# Minibinder variants against eukaryotic translation initiation factor 5A

The binder covered a surface of eukaryotic translation initiation factor 5A made up of an exposed strand edge, the neighbouring sheet face and the end of a helix. All structures and binding effects described here were computed, and however plausible, none was measured.

Target sequence: MSDEFQSGGNVSSYVRPIQAGSVKKGSFAMLKGRPCKVVDISTSKTGKHGHAKASIVGIDIFTGKKYDGNFPTSHNMEEPIVTRTQYVIIHWEDDVLHLLDSSGAVRMDLTWPVGRDDKVLEEWKKQLAEGNTPTVTVLSSCGEDKVIGPNDK

Starting minibinder, 68 residues: QKIQLTPEAIQLLLEMIKAAKKGDEKRARELVERAKAYSERFQRYIEKVFRYTMRIYRERARREGKIR

The two are predicted to dock like this:
Amino acid sequence: MSDEFQSGGNVSSYVRPIQAGSVKKGSFAMLKGRPCKVVDISTSKTGKHGHAKASIVGIDIFTGKKYDGNFPTSHNMEEPIVTRTQYVIIHWEDDVLHLLDSSGAVRMDLTWPVGRDDKVLEEWKKQLAEGNTPTVTVLSSCGEDKVIGPNDK
Amino acid sequence: QKIQLTPEAIQLLLEMIKAAKKGDEKRARELVERAKAYSERFQRYIEKVFRYTMRIYRERARREGKIR
Repeated sequence: MSDEFQSGGNVSSYVRPIQAGSVKKGSFAMLKGRPCKVVDISTSKTGKHGHAKASIVGIDIFTGKKYDGNFPTSHNMEEPIVTRTQYVIIHWEDDVLHLLDSSGAVRMDLTWPVGRDDKVLEEWKKQLAEGNTPTVTVLSSCGEDKVIGPNDK
Repeated sequence: QKIQLTPEAIQLLLEMIKAAKKGDEKRARELVERAKAYSERFQRYIEKVFRYTMRIYRERARREGKIR
């Protein structure tokens, strides 16, 4: 049962409300419908009796594209839920990774595209050839997943 | 495209991979044979992984002069 009579709007399981004024550099915010990591924020006040506004710049955590927005500091925004899950690479074919999670589920829907950071790929191939099963991290937000390398944030 | 494994199936799969990567084909085949106690989906999966892993082993071993 909801404890809020006034909270009848649509609530996505991928995001939660936050005030624009509480957004900090290094946190996450939805900008232009994309989950972004905030890289710059500035606050200004317009006029003698104007409301404070936050100018927020973020980088899409999947594509790397820059987005911005300008919001009153009292405005509610959406903060994406961002998770990092560790998997074991148990098998690899046709650029498809077979990833085992701690629950026993094996997923086969993610790739490491040709041309992406070959040193990471070479290290994983070396570990697999030695009989090891390297651990990788998958970044997840808003229904998207991406295998991230050690230099990804 | 997910397959759910019991702890026993995970152990069987990982032991098969370990054997195949060392070139112990007889042991790896025995472990694949034990998969008959599991779902048809798991049986096909472990067989596919076995065949691929043994092929990669043989290609590497041939380059290194360990087999003909």

The binder's N-terminal strand paired with target G104, V106 and M108. Its first helix lay against target I90, L100 and L128, and its third against target H91, E93 and H98. Each variant was compared with the baseline, meaning the best design up to that point.

## I3G and Q4Y

I3G with Q4Y left the binder's predicted hold on the target far looser than the baseline's. Binder I3 had paired with the backbone of target V106 and rested against V106 and M108, while binder Q4 had hydrogen-bonded to the backbone of target S103. The variant could not be placed reliably. Glycine removes a hydrophobic side chain and tends to destabilize strands, but either substitution could have been responsible.

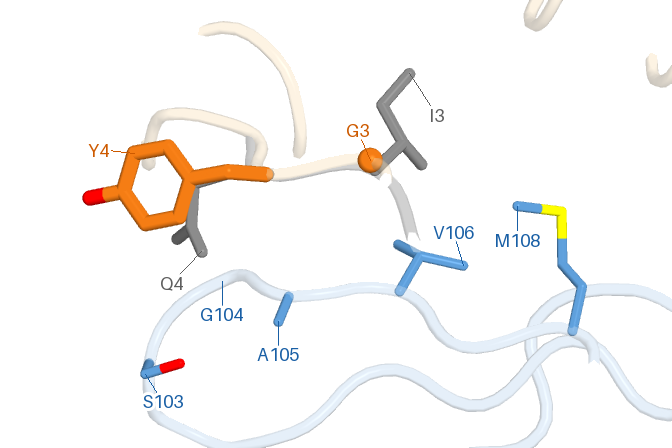
I3G and Q4Y laid onto the earlier pose, with old side chains in gray, new in orange, and target S103, G104, A105, V106 and M108 in blue. Each close-up shows one of several predicted models, with close polar atoms joined by dashes; a bond that most other predictions lack is treated as absent in the text.

## K48F

With K48F applied, predicted binding was greatly reduced. Binder K48, in the third helix, had only grazed target E93, yet the variant had no dependable bound position. Trading a positive charge for an aromatic ring beside a carboxylate was probably unfavorable.

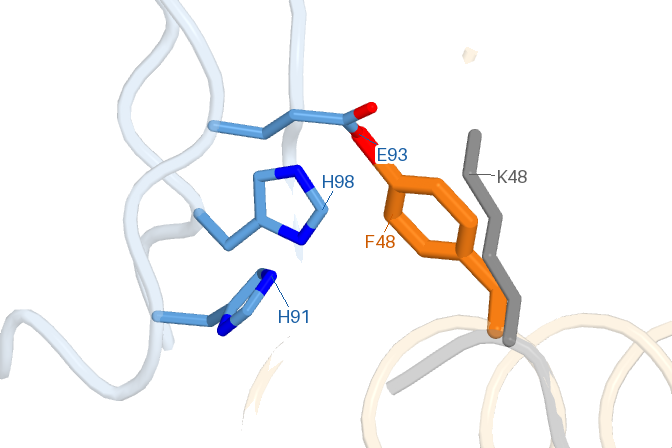
K48F beside target H91, E93 and H98.

## I56N

Our model suggested that I56N enhanced recognition of the target. Neither residue at this third-helix position touched the target consistently, so the contacts did not explain the gain. I56N entered the baseline.

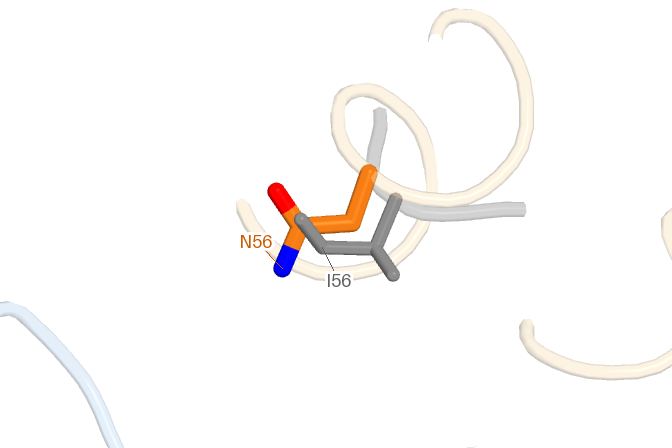
I56N, with no target residue near enough to draw.

## Y52R

The Y52R change was predicted to hurt binding badly. Binder Y52, in the third helix, had lain against target H91 and E93, and arginine gave no trustworthy complex. Despite the acidic residues nearby, a flexible cation apparently could not stand in for the ring.

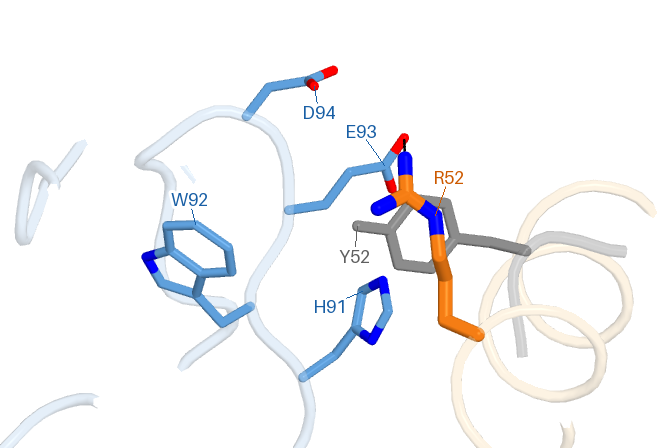
Y52R beside target H91, W92, E93 and D94.

## Q4S

Computed binding with Q4S worsened sharply. From the binder strand, Q4 had reached the backbone of target S103 and leaned on A105. The serine variant found no reliable placement, perhaps because its side chain was too short to do either.

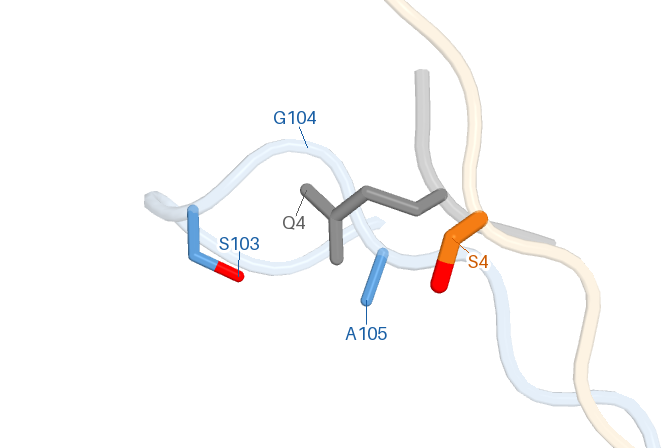
Q4S beside target S103, G104 and A105.

## Q1F

Q1F left the modelled hold looser. In the baseline, the binder's terminal Q1 only brushed target V106, R107 and M108. Phenylalanine settled against target M108 and made a backbone hydrogen bond with it. However, binder I3 lost its own contact with M108, and binder K21 lost a hydrogen bond to the backbone of target L128. The ring may have competed with I3 for the methionine.

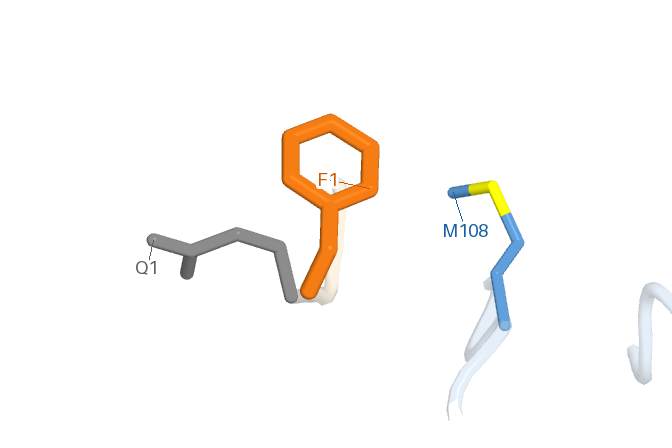
Q1F beside target M108.

## Q4N

With Q4N applied, binding was expected to weaken. Asparagine only skimmed target G104 and A105, without glutamine's hydrogen bond to target S103. It carries the same amide on a chain one methylene shorter, which suggested that reach mattered.

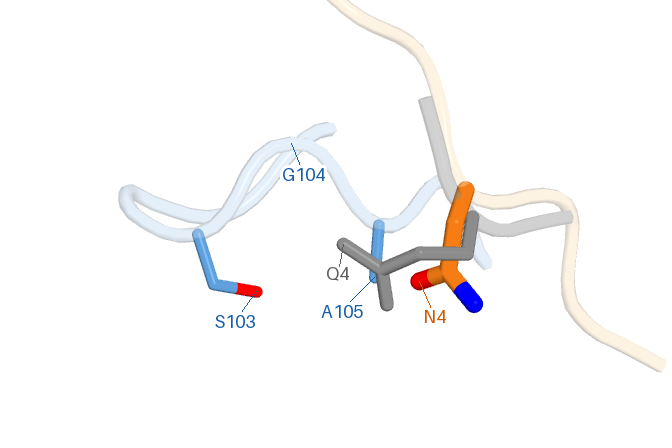
Q4N beside target S103, G104 and A105.

## Y52G

Our model suggested that Y52G had little effect on recognition, and the baseline was kept. Glycine gave up nearly all of the ring's contact with target H91 and E93. Meanwhile, binder R55 formed a salt bridge with target E93 and binder R60 met target A129, which may have offset the loss.

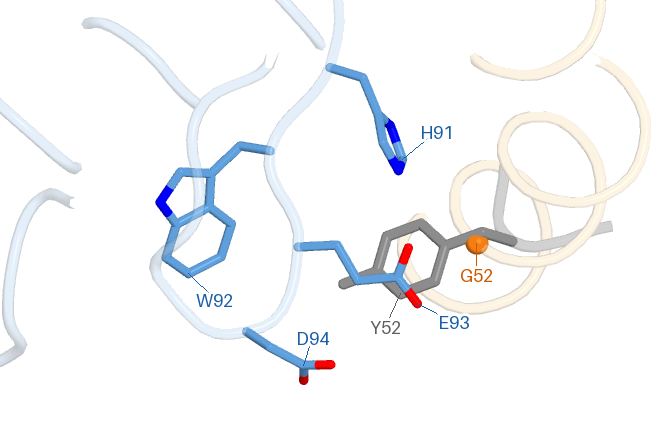
Y52G beside target H91, W92, E93 and D94.

## Y52I

The Y52I change hurt predicted binding severely. With isoleucine replacing the ring that had covered target H91 and E93, no credible complex emerged. Since glycine had been tolerated, losing the ring was not a sufficient explanation. An ill-fitting side chain, whether isoleucine or arginine, seemed to cost more than an empty space.

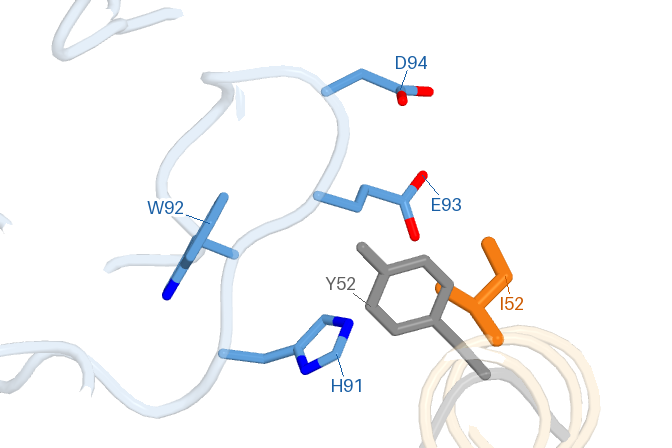
Y52I beside target H91, W92, E93 and D94.

## Q4R and L14M

Modelled binding with Q4R and L14M worsened. Binder R4 kept the hydrogen bond to the backbone of target S103 and also bonded to its side chain, but no longer rested on A105. In the first helix, binder M14 retained leucine's contact with target I90 and reached T133 as well. Binder Y52 gained a hydrogen bond to target D94. These additions did not explain the decline, which could not be assigned to either substitution alone.

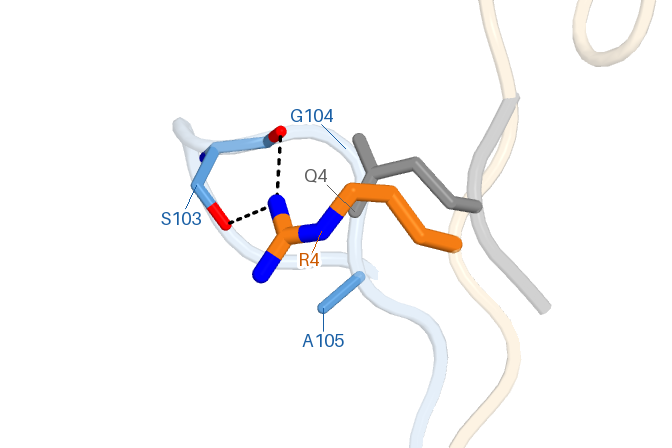
Q4R beside target S103, G104 and A105.

## I3Q and L14Y

I3Q with L14Y left the predicted hold much looser. Binder I3 had paired with target V106 and touched M108, and binder L14 had sat on target I90. The variant's position on the target was uncertain. A polar amide on a hydrophobic patch or a bulky ring crowding I90 could each have done the damage.

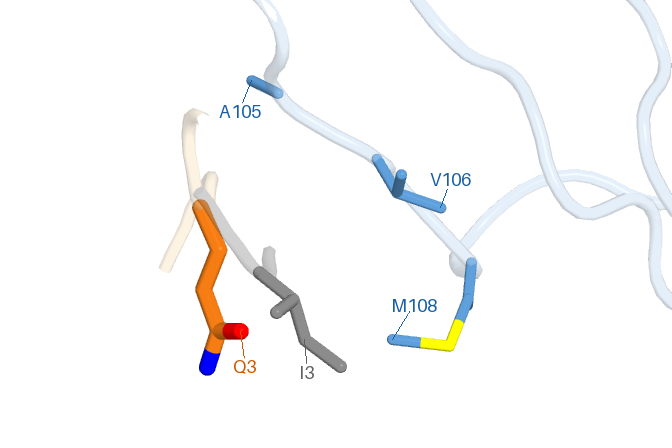
I3Q laid onto the earlier pose, beside target A105, V106 and M108.

## Q4W

With Q4W applied, computed binding was reduced. Tryptophan preserved the contact with target A105 but lost the hydrogen bond to target S103. Of the residues tried here, only glutamine was seen to make both, a likely reason for its advantage.

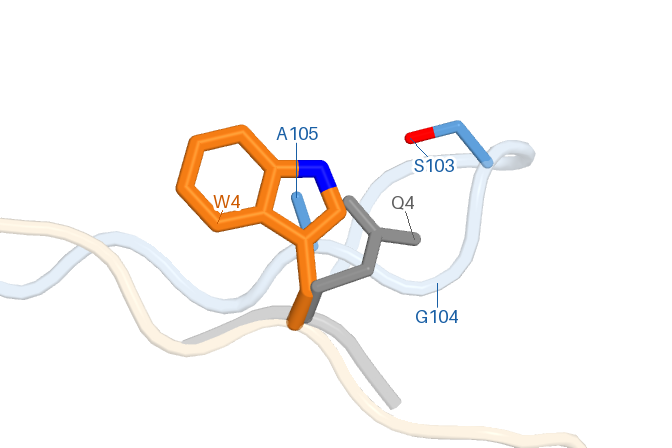
Q4W beside target S103, G104 and A105.

## L5P

Our model suggested that L5P strongly hindered recognition. Binder L5 had made a backbone hydrogen bond with target G104 and nestled against V106, whereas the variant had no well-defined binding mode. Proline lacks an amide hydrogen and fits strands poorly, so it probably broke the pairing.

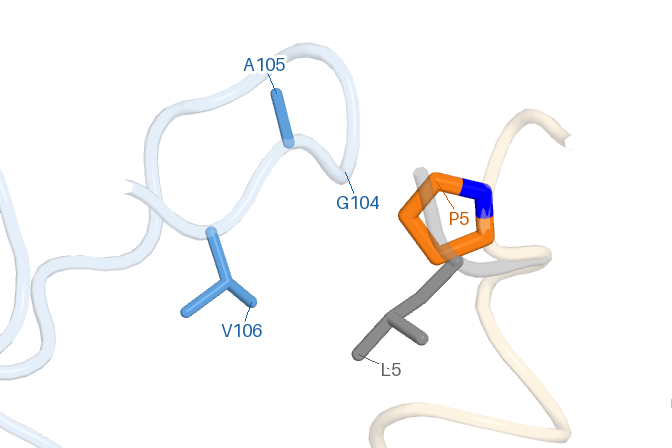
L5P laid onto the earlier pose, beside target G104, A105 and V106.

## K48R

The K48R change was predicted to help binding greatly. Where lysine had hardly reached target E93, arginine formed a salt bridge with it, and binder I3 regained its side-chain contact with target V106. Both residues are positive, so arginine's longer reach and its guanidinium group, well shaped for a carboxylate, probably made the difference. K48R joined I56N in the baseline.

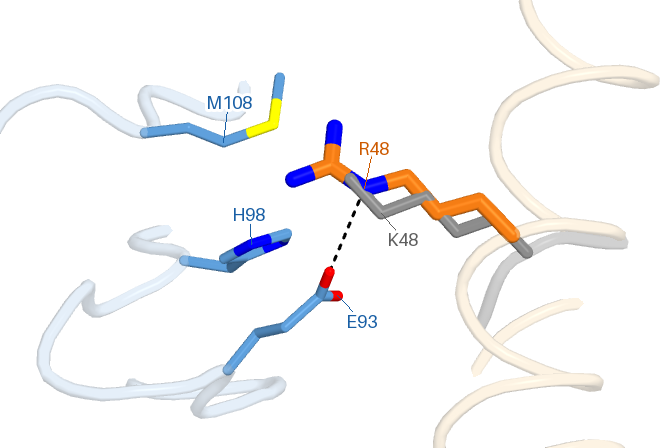
K48R beside target E93, H98 and M108.

## Y52G again

Predicted binding with Y52G worsened on this baseline. Here binder Y52 had hydrogen-bonded to the backbone of target D94 besides covering H91 and E93, and glycine kept only a faint contact with H91. Binder R60 again met target A129, but binder R55 gained no salt bridge. Tyrosine apparently contributed more in this setting, and binder R48 may have left target E93 less available to R55.

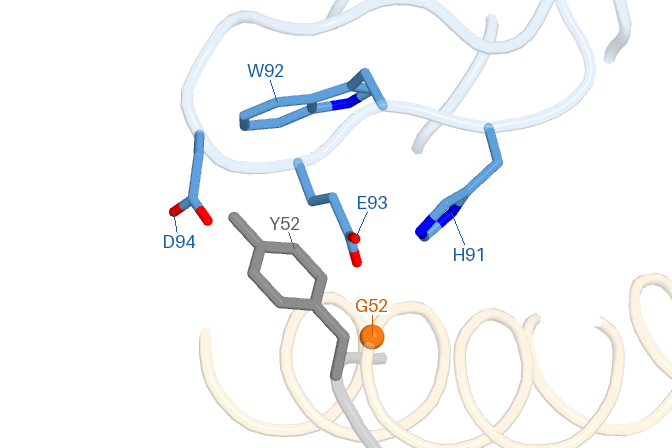
Y52G beside target H91, W92, E93 and D94.

## T6S

T6S left the computed hold about as it was, and was not carried forward. Neither residue, in the loop after the binder strand, made lasting contact with the target. Binder K21 picked up a contact with target A129, to no evident benefit.

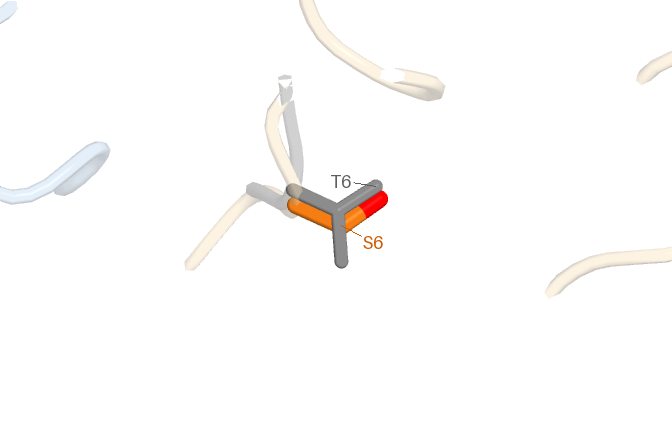
T6S, with no target residue near enough to draw.

## K2T and K21H

With K2T and K21H applied, predicted binding was enhanced. On the binder strand, T2 kept lysine's contact with target R107 and added V106. In the first helix, binder K21 had touched target L128 and bonded to its backbone; histidine gave up that bond but spread across target K125, L128 and A129. Binder K18 also gained a contact with target G131. Threonine suits strands, and each substitution removed a positive charge near a basic target residue, so either or both may have helped. Both were kept.

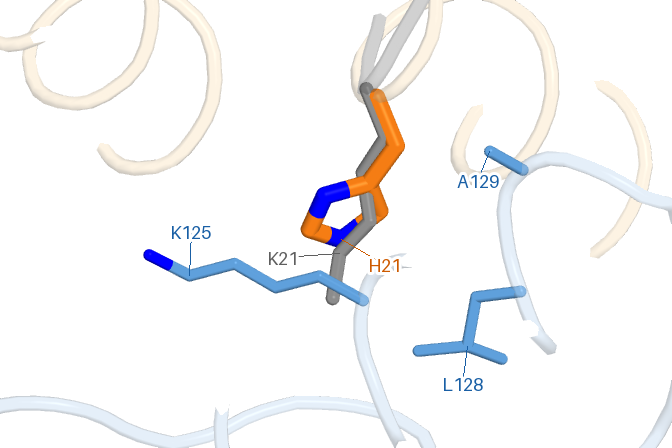
K21H with the old binder laid onto the new pose, beside target K125, L128 and A129.

## The combined design

The best design overall carried K2T, K21H, K48R and I56N. It was predicted to bind far better than the start, and its interface was modelled with confidence.

Final sequence: QTIQLTPEAIQLLLEMIKAAHKGDEKRARELVERAKAYSERFQRYIERVFRYTMRNYRERARREGKIR

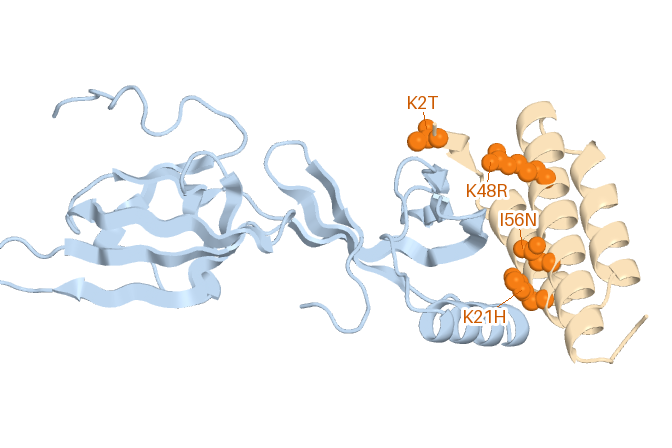
The whole final complex, with the target in pale blue, the binder in pale orange and side chains differing from the start as orange spheres.

## What the target wants from a binder

The predictions favored an intact binder strand paired with target G104, V106 and M108. It carried hydrophobic side chains at binder positions 3 and 5, and a glutamine at 4 that reached both target S103 and A105.

In the third helix, they favored arginine at 48 to pair with target E93, tyrosine at 52 to cover target H91 and E93, and, for unexplained reasons, asparagine over isoleucine at 56. Binder Y45, V49 and I10 contacted target H98, H91 and L100 respectively, but were never varied. Binder T2 and H21 were favored as a pair, with the histidine lying along the target helix.

The predictions argued against proline at binder position 5, shorter or bulkier residues at 4, phenylalanine at 1 or 48, and arginine or isoleucine at 52. Glycine at 52 was tolerated only before R48 was present. Replacements of binder I3 and L14 also fared poorly, though each was tested only alongside another substitution.